The target was the type II toxin-antitoxin system HicB family antitoxin from Burkholderiales.

Target sequence: MLSYPISLTPDDNGTLLVTFPDVPEAITVGDDEEDAKVQALDALEAAFEIYFAEKRSIPMPSKAKRGQSVVTLPALVTAKVLLADEMLRQNVRKAELARRLSVNQVQVDRLLNFGHSSKIEMVESAFAVLGKRLDVRAV

Starting binder sequence: MVKIYIFKLGDGYFLYVILSEDNSVRLILVKKVGDGLKVLHVSKKPVSRKTFKEVYKKFSEKFPGRVEEVEEEQ

This is the structural model for those sequences.
């Protein structure tokens, strides 16, 4: 699981400006820390699309400083980030992945939509055609 | 009067920063789709102009050239 540190900057209007030290494109506002984490995850998933579209590695999270809040990716989002990274490492584009999986482009588009609720089996299949196996652990 | 600062985040990806007359700022992440824009994320609550400017300054210093202001609208 990937946990990204966030910076919460209090404002005079009672809101929190949310930034990610590791992902400059992800910036938003929340009502409180709980809401800020919800908004931050949505903004982060949207920012990940930018990196993938530009064929750039999605930044891995730095180590959170003591007392620093974090946003932990859901397991499915983490798996999609790892898939995007592996596709970049192997220079495999969406069209080629669709061909190897024998699925249409729309299914691959959804797979690499970091906010879409893809089936875990599809993610496992994608790793398999890339010669990889997804390792999952409960902690 | 409303000012809009536009920051390019990538090819076809922009952060719209909407500065209202009360000095509040809203943030909208968009993607260019054909002739239009698709909203990817919107801050539903404002932040003050002062707080945004402080964060933006640190942001620009940390990531020079990664995010650039491309235009200002009224």
């Amino acid at each position: 699981m990937l946990s990204y540190p966030i910076s919460l900057t209090p404002d005079d209007n009672g809101t929190l400006l949310v930034t990610f030290p590791d992902v400059p494109e992800a910036i938003t506002v929340g009502d409180d820390e709980e809401d800020a984490k919800v908004q931050a995850l949505d903004a982060l998933e949207a920012a990940f699309e930018i990196y993938f579209a530009e064929k750039r590695s999605i930044p891995m999270p730095s180590k959170a400083k003591r007392g620093q809040s974090v946003v932990t990716l859901p397991a499915l989002v983490t798996a999609k980030v790892l898939l995007a990274d592996e596709m970049l490492r192997q220079n495999v584009r969406k069209a080629e992945l669709a061909r190897r999986l024998s699925v249409n482009q729309v299914q691959v588009d959804r797979l690499l939509n970091f906010g879409h609720s893809s089936k875990i089996e599809m993610v496992e299949s994608a790793f398999a055609v890339l010669g990889k196996r997804l390792d999952v652990r409960a902690v | 009067m409303v000012k809009i600062y536009i920051f390019k985040l990538g090819d076809g990806y922009f952060l719209y920063v909407i500065l209202s007359e009360d000095n509040s700022v809203r943030l909208i992440l968009v993607k260019k789709v054909g002739d239009g824009l698709k909203v990817l994320h919107v801050s539903k609550k404002p932040v003050s102009r002062k707080t945004f400017k402080e964060v933006y300054k640190k942001f620009s210093e940390k990531f020079p050239g990664r995010v650039e202001e491309v235009e200002e609208e009224q």

All structures and effects on binding were computed rather than measured, with each outcome resting on how a predicted interface was rated.

## Round 1: S48Y/F52V

Binder Ser48, in a loop, hydrogen-bonded to target Asp11 through both backbone and side chain, while Phe52 in the binder helix only grazed target Leu17 and Ile27. With S48Y/F52V, computed binding went down sharply, and the starting sequence remained the working design. The variant could not be placed reliably on the target. Tyrosine may have been too large to reproduce serine's short-range bond, but its effect could not be separated from that of F52V.

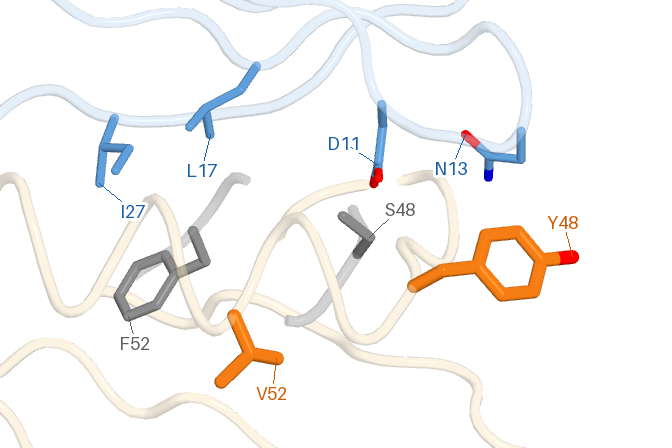
S48Y/F52V near target Asp11, Asn13, Leu17 and Ile27, with old side chains in gray, new ones in orange and target residues in blue. The close-ups each come from a single predicted structure, whose polar contacts are dashed; only those that persist from model to model count as bonds in the text.

## Round 2: L27I

Leu27, on the binder's third strand, rested against target Ile27 and Thr28. L27I was predicted to strengthen binding and entered the working design. The new isoleucine kept only the contact with target Ile27, so the contacts did not explain the gain. Side chains branched at the beta carbon generally suit strands, and isoleucine may have steadied this one while keeping its surface hydrophobic.

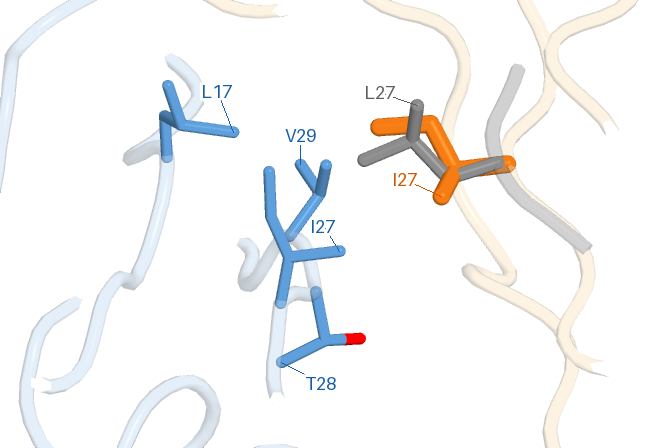
L27I beside target Leu17, Ile27, Thr28 and Val29.

## Round 3: L15F

L15F enlarged a residue on the binder's second strand that also lay against target Ile27. The variant underperformed the working design in silico and was dropped. Phenylalanine still met target Ile27, but binder Lys62 lost its contact with target Pro24. The rigid ring may have fitted less well than leucine and nudged neighboring parts of the interface.

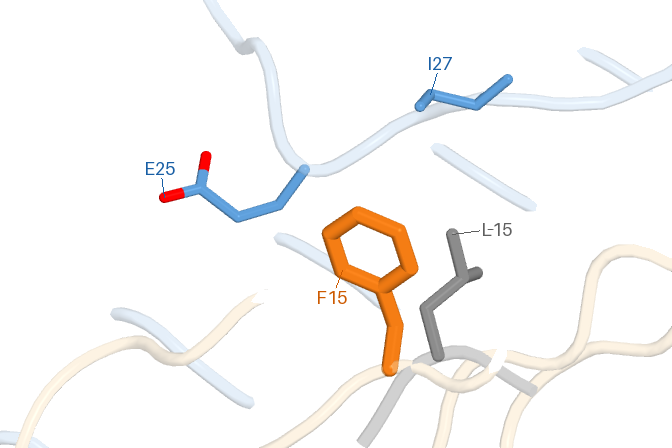
L15F with target Glu25 and Ile27.

## Round 4: L9K

On the binder's first strand, Leu9 touched target Glu25 and Ile50. L9K was predicted to be very harmful and was not kept. The lysine formed a salt bridge with target Glu25, but left Ile50 and lay against the target's positively charged Arg56. Despite new contacts elsewhere, hydrogen bonds were lost from binder Tyr13 to target Glu49 and from the binder Asp11 backbone to target Glu54. Charge repulsion and lost hydrophobic packing probably outweighed the added ion pairing.

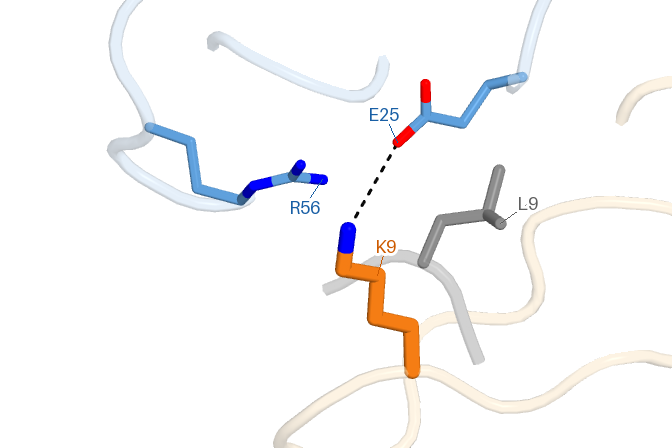
L9K near target Glu25 and Arg56, with the old binder superimposed on the new pose.

## Round 5: K44Y

Lys44, on the binder's fourth strand, made only glancing contact with target Gln39. K44Y left computed binding about the same, and the working design kept its lysine. The tyrosine found no lasting partner, although neighboring binder Lys45 gained a contact with target Val29. Position 44 appeared to contribute little with either side chain.

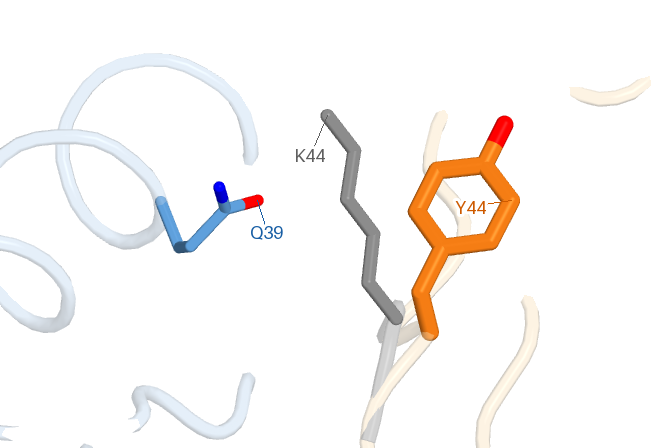
K44Y and target Gln39.

## Round 6: H41D

His41, on the same binder strand, hydrogen-bonded to target Thr28 and Asp42 and sat against target Ala43. The H41D variant was expected to be a far weaker binder and was discarded. No dependable arrangement of the complex emerged. A likely reason was that aspartate removed the ring's packing and hydrogen-bond donor while putting a negative charge next to target Asp42.

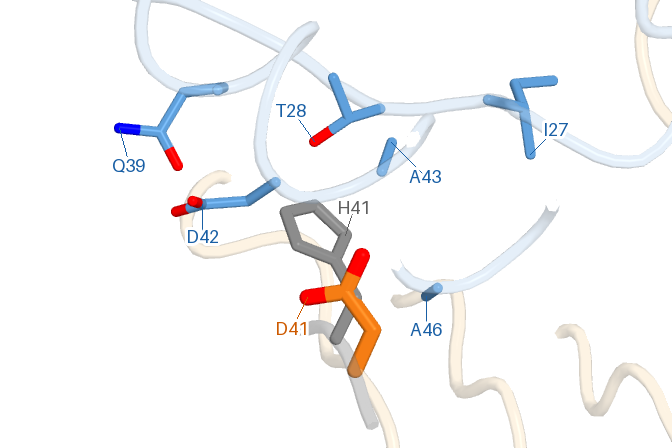
H41D among target Ile27, Thr28, Gln39, Asp42, Ala43 and Ala46.

## Round 7: Y13S/F63Y

Tyr13, on the binder's second strand, lay across Glu49, Ile50 and Ala53 of a target helix and hydrogen-bonded to Glu49. Binder loop residue Phe63 covered target Pro24 and Glu25. Y13S/F63Y was predicted to weaken binding greatly and was not adopted. The serine touched target Ile50 and bonded to target Glu54 instead, while the new tyrosine only brushed Pro24 and Glu25. Reduced aromatic packing at either site could have accounted for the decline.

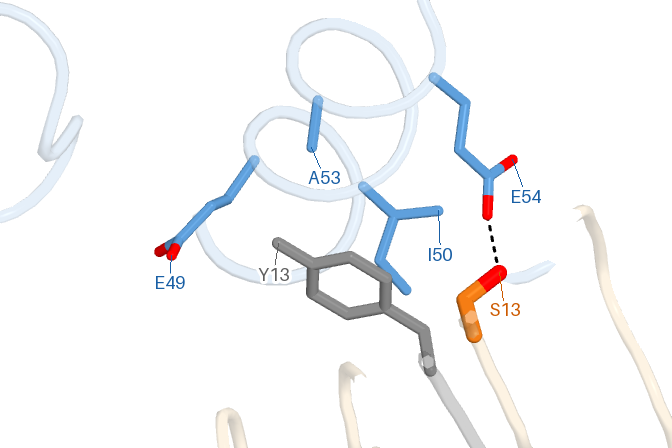
Y13S facing target Glu49, Ile50, Ala53 and Glu54.

## Round 8: L40Y/K44T

L40Y/K44T changed two lightly engaged residues on the binder's fourth strand: Leu40 skimmed target Asp42, Ala46 and Glu49, and Lys44 skimmed target Gln39. Computed binding fell steeply, so the working design stood. The variant's position on the target was too uncertain to assign contacts. Tyrosine might have crowded the target helix, although a contribution from threonine could not be excluded.

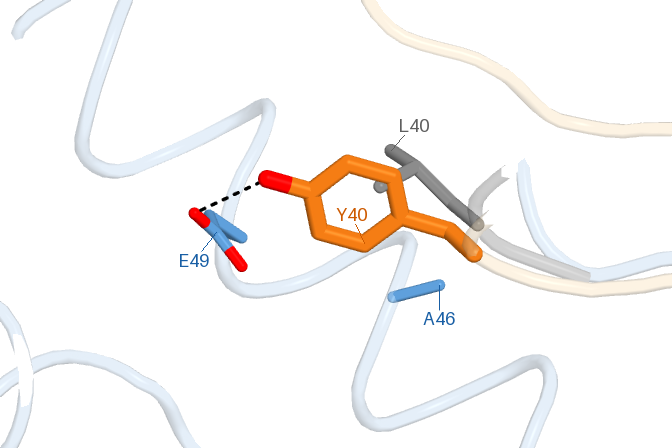
L40Y near target Ala46 and Glu49.

## Round 9: V47N

Binder loop residue Val47 leaned on target Val29. V47N was predicted to be harmful and was left out. Asparagine kept that contact and added a hydrogen bond to target Thr15, while binder Glu54 gained contact with target Leu17, so the contacts offered no direct explanation. One possibility was that the new bond did not repay the cost of stripping water from a polar amide.

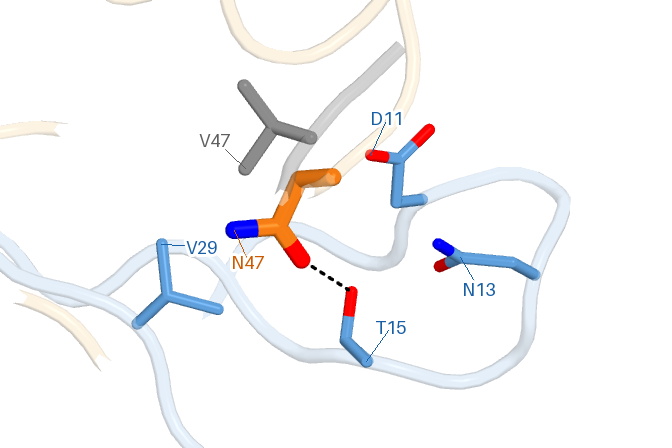
V47N with target Asp11, Asn13, Thr15 and Val29.

## Round 10: L15I/K31L

Binder Leu15 contacted target Ile27, and Lys31, on the binder's third strand, formed a salt bridge with target Glu49. L15I/K31L underperformed by a wide margin in silico and was rejected. The isoleucine no longer reached target Ile27, and the leucine lay against target Glu49 and Ala53 with no charge to offer. Binder Tyr13 also lost target Glu49, which now paired with binder Lys38, and binder Leu9 lost target Ile50. Either substitution may have set off this rearrangement.

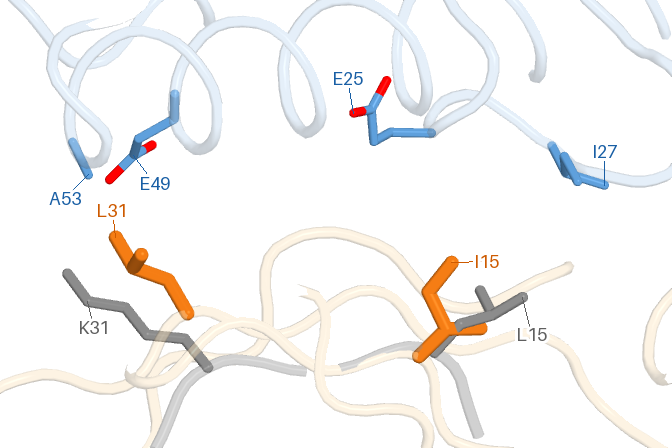
L15I/K31L with target Glu25, Ile27, Glu49 and Ala53.

## Round 11: K58M/E71D

Lys58 in the binder helix rested on target Thr19, whereas binder loop residue Glu71 had no consistent partner on the target. Computed binding went down with K58M/E71D, and neither substitution was retained. Methionine preserved the Thr19 contact and aspartate remained unengaged, leaving the decline unexplained by the contacts.

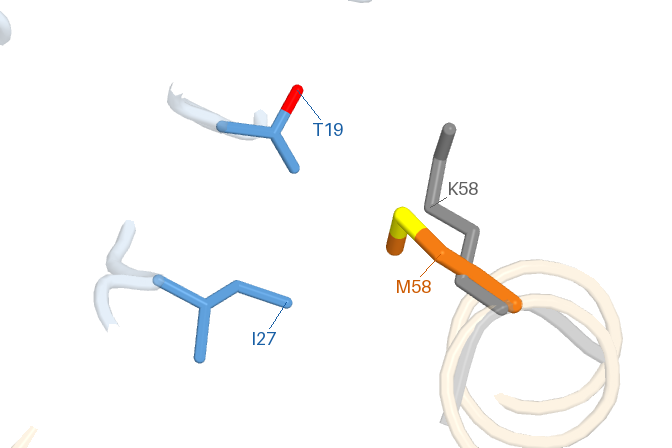
K58M beside target Thr19 and Ile27.

## Round 12: K44M/K50L

K44M/K50L replaced two binder lysines: Lys44, at the fringe of target Gln39, and Lys50 in the helix, which formed a salt bridge with target Asp12. The pair was predicted to weaken binding and was not carried forward. Neither new side chain held a contact with the target. Losing the salt bridge, or positive charge in general near this acidic surface, was a plausible cause.

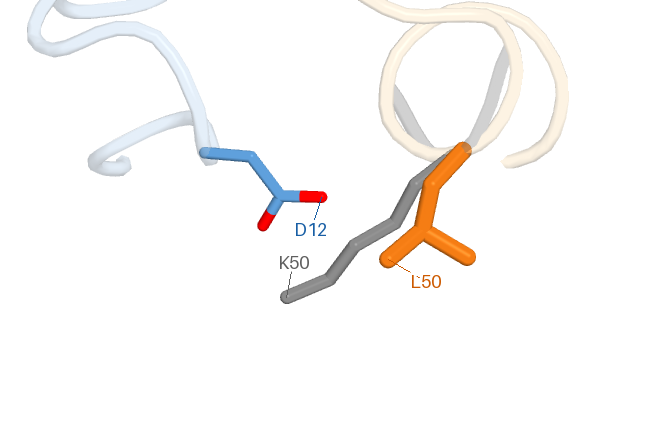
K50L and target Asp12.

## Round 13: Y13I/E54N

Binder Tyr13 bonded to target Glu49 and covered target Ile50 and Ala53, while Glu54 in the binder helix lightly touched target Thr9 and Leu17. Y13I/E54N gave a variant expected to be a much weaker binder, and it was set aside. Neither new residue engaged the target steadily, and binder Phe14 instead met target Glu25 and Ile50, suggesting a shifted sheet. Together with round 7, this was consistent with a need for tyrosine's ring and hydroxyl, though neither round changed Tyr13 alone.

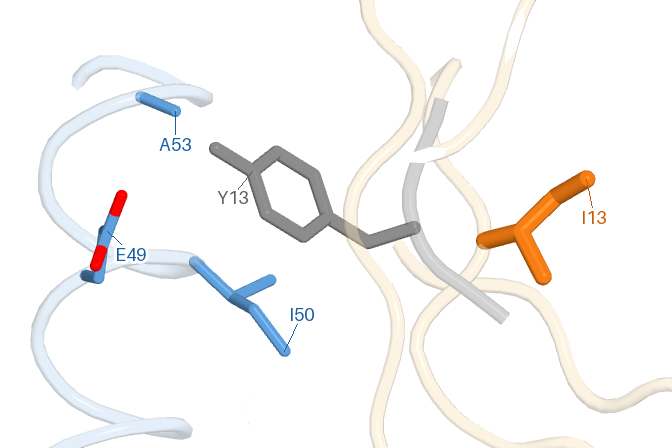
Y13I near target Glu49, Ile50 and Ala53.

## Round 14: K45R/F59Q

Lys45, on the binder's fourth strand, formed a salt bridge with target Asp31, and Phe59 in the binder helix touched target Ile27. K45R/F59Q outperformed the working design in silico, and both substitutions joined L27I. The arginine bridged to target Asp31 and Asp35 and lay along target Val29 and Gly30. The glutamine kept the Ile27 contact and added a hydrogen bond to the backbone of target Pro24. Binder Ile27 also gained target Thr28 and Val29, and binder His41 gained target Gln39. Arginine's broad charged group, glutamine's amide or both may have supplied the benefit.

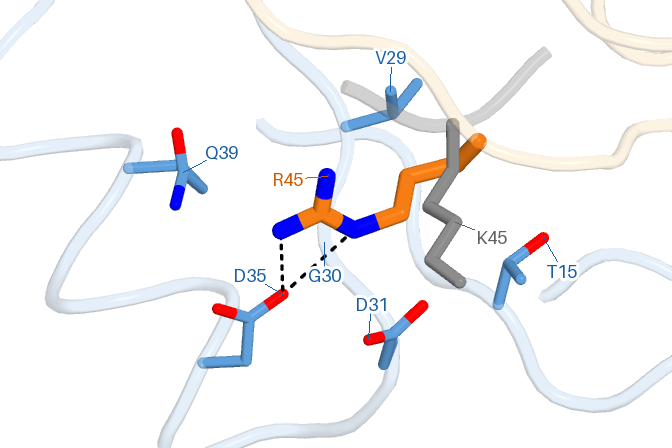
K45R with target Thr15, Val29, Gly30, Asp31, Asp35 and Gln39.

## Round 15: V47I/S48T

In the updated working design, binder Val47 made only marginal contact with target Asp11, Asn13, Thr15 and Val29, while binder Ser48 still bonded to target Asp11. V47I/S48T was predicted to be harmless, but offered no clear gain and was not kept. The isoleucine settled on target Val29, and the threonine preserved the Asp11 bonds and touched target Asn13. Binder Ile27 and His41 lost their recently added contacts. The loop probably tolerated these substitutions because they conserved a hydrophobic side chain and a small hydroxyl-bearing one.

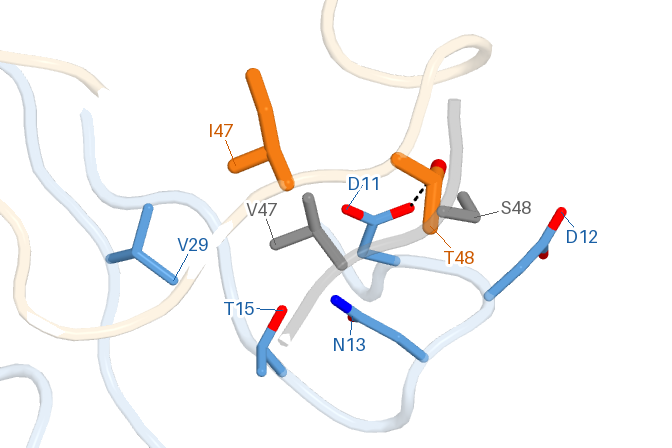
V47I/S48T among target Asp11, Asp12, Asn13, Thr15 and Val29.

## Round 16: R45K/P46V

Binder Arg45 paired with target Asp31 and Asp35, and adjacent Pro46 made backbone hydrogen bonds to target Asn13 and Thr15. With R45K/P46V, computed binding was essentially unchanged, and the working design was retained. Lysine kept the Asp31 salt bridge but lost Asp35, while valine maintained the backbone bonds, which need no particular side chain. The bridge to Asp35 thus seemed dispensable here, although the accompanying P46V prevented assigning the round 14 gain to F59Q alone.

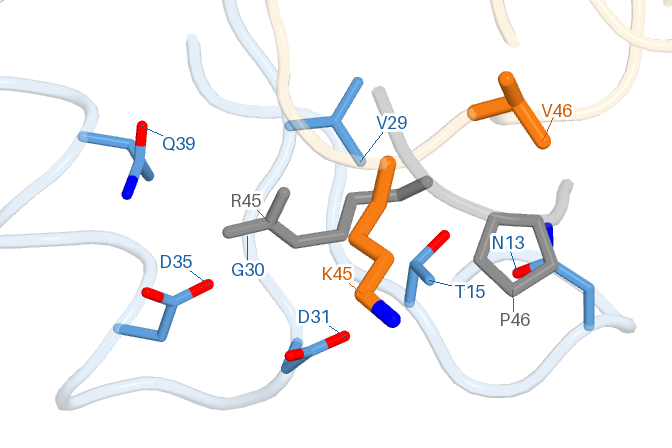
R45K/P46V with target Asn13, Thr15, Val29, Gly30, Asp31, Asp35 and Gln39.

## Final design and target preferences

The best design carried L27I/K45R/F59Q. It was predicted to bind far better than the starting design, and its interface was modelled with confidence.

Final binder sequence: MVKIYIFKLGDGYFLYVILSEDNSVRIILVKKVGDGLKVLHVSKRPVSRKTFKEVYKKQSEKFPGRVEEVEEEQ

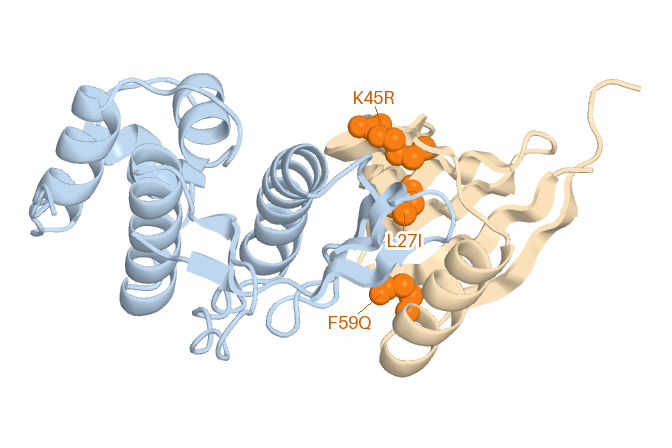
The final complex, with the target in pale blue, the binder in pale orange and the L27I/K45R/F59Q side chains as orange spheres.

The predictions favored a binder sheet with closely fitted aliphatic side chains: Leu9 against target Ile50, and Leu15 and Ile27 against target Ile27. Shape appeared to matter as well as hydrophobicity, since isoleucine outperformed leucine at binder position 27 and leucine outperformed phenylalanine at 15.

Around this patch, they favored polar partners for a largely acidic surface. Binder His41, bonded to target Thr28 and Asp42, had the most direct support. Paired substitutions pointed more tentatively to binder Tyr13 and Lys31 at target Glu49, arginine or lysine at 45 near target Asp31, serine or threonine at 48 for target Asp11, and lysine at 50 for target Asp12. Binder Gln59, reaching the target Pro24 backbone, was favored in combination with Arg45.

The predictions argued against an acid at binder position 41, a lysine at 9 beside target Arg56, and an asparagine in place of the hydrophobic residue at 47. Variants that included tyrosine at 40 or 48 also fared poorly. An added hydrogen bond or salt bridge did not by itself raise computed binding when it came at the expense of a hydrophobic side chain already suited to its site.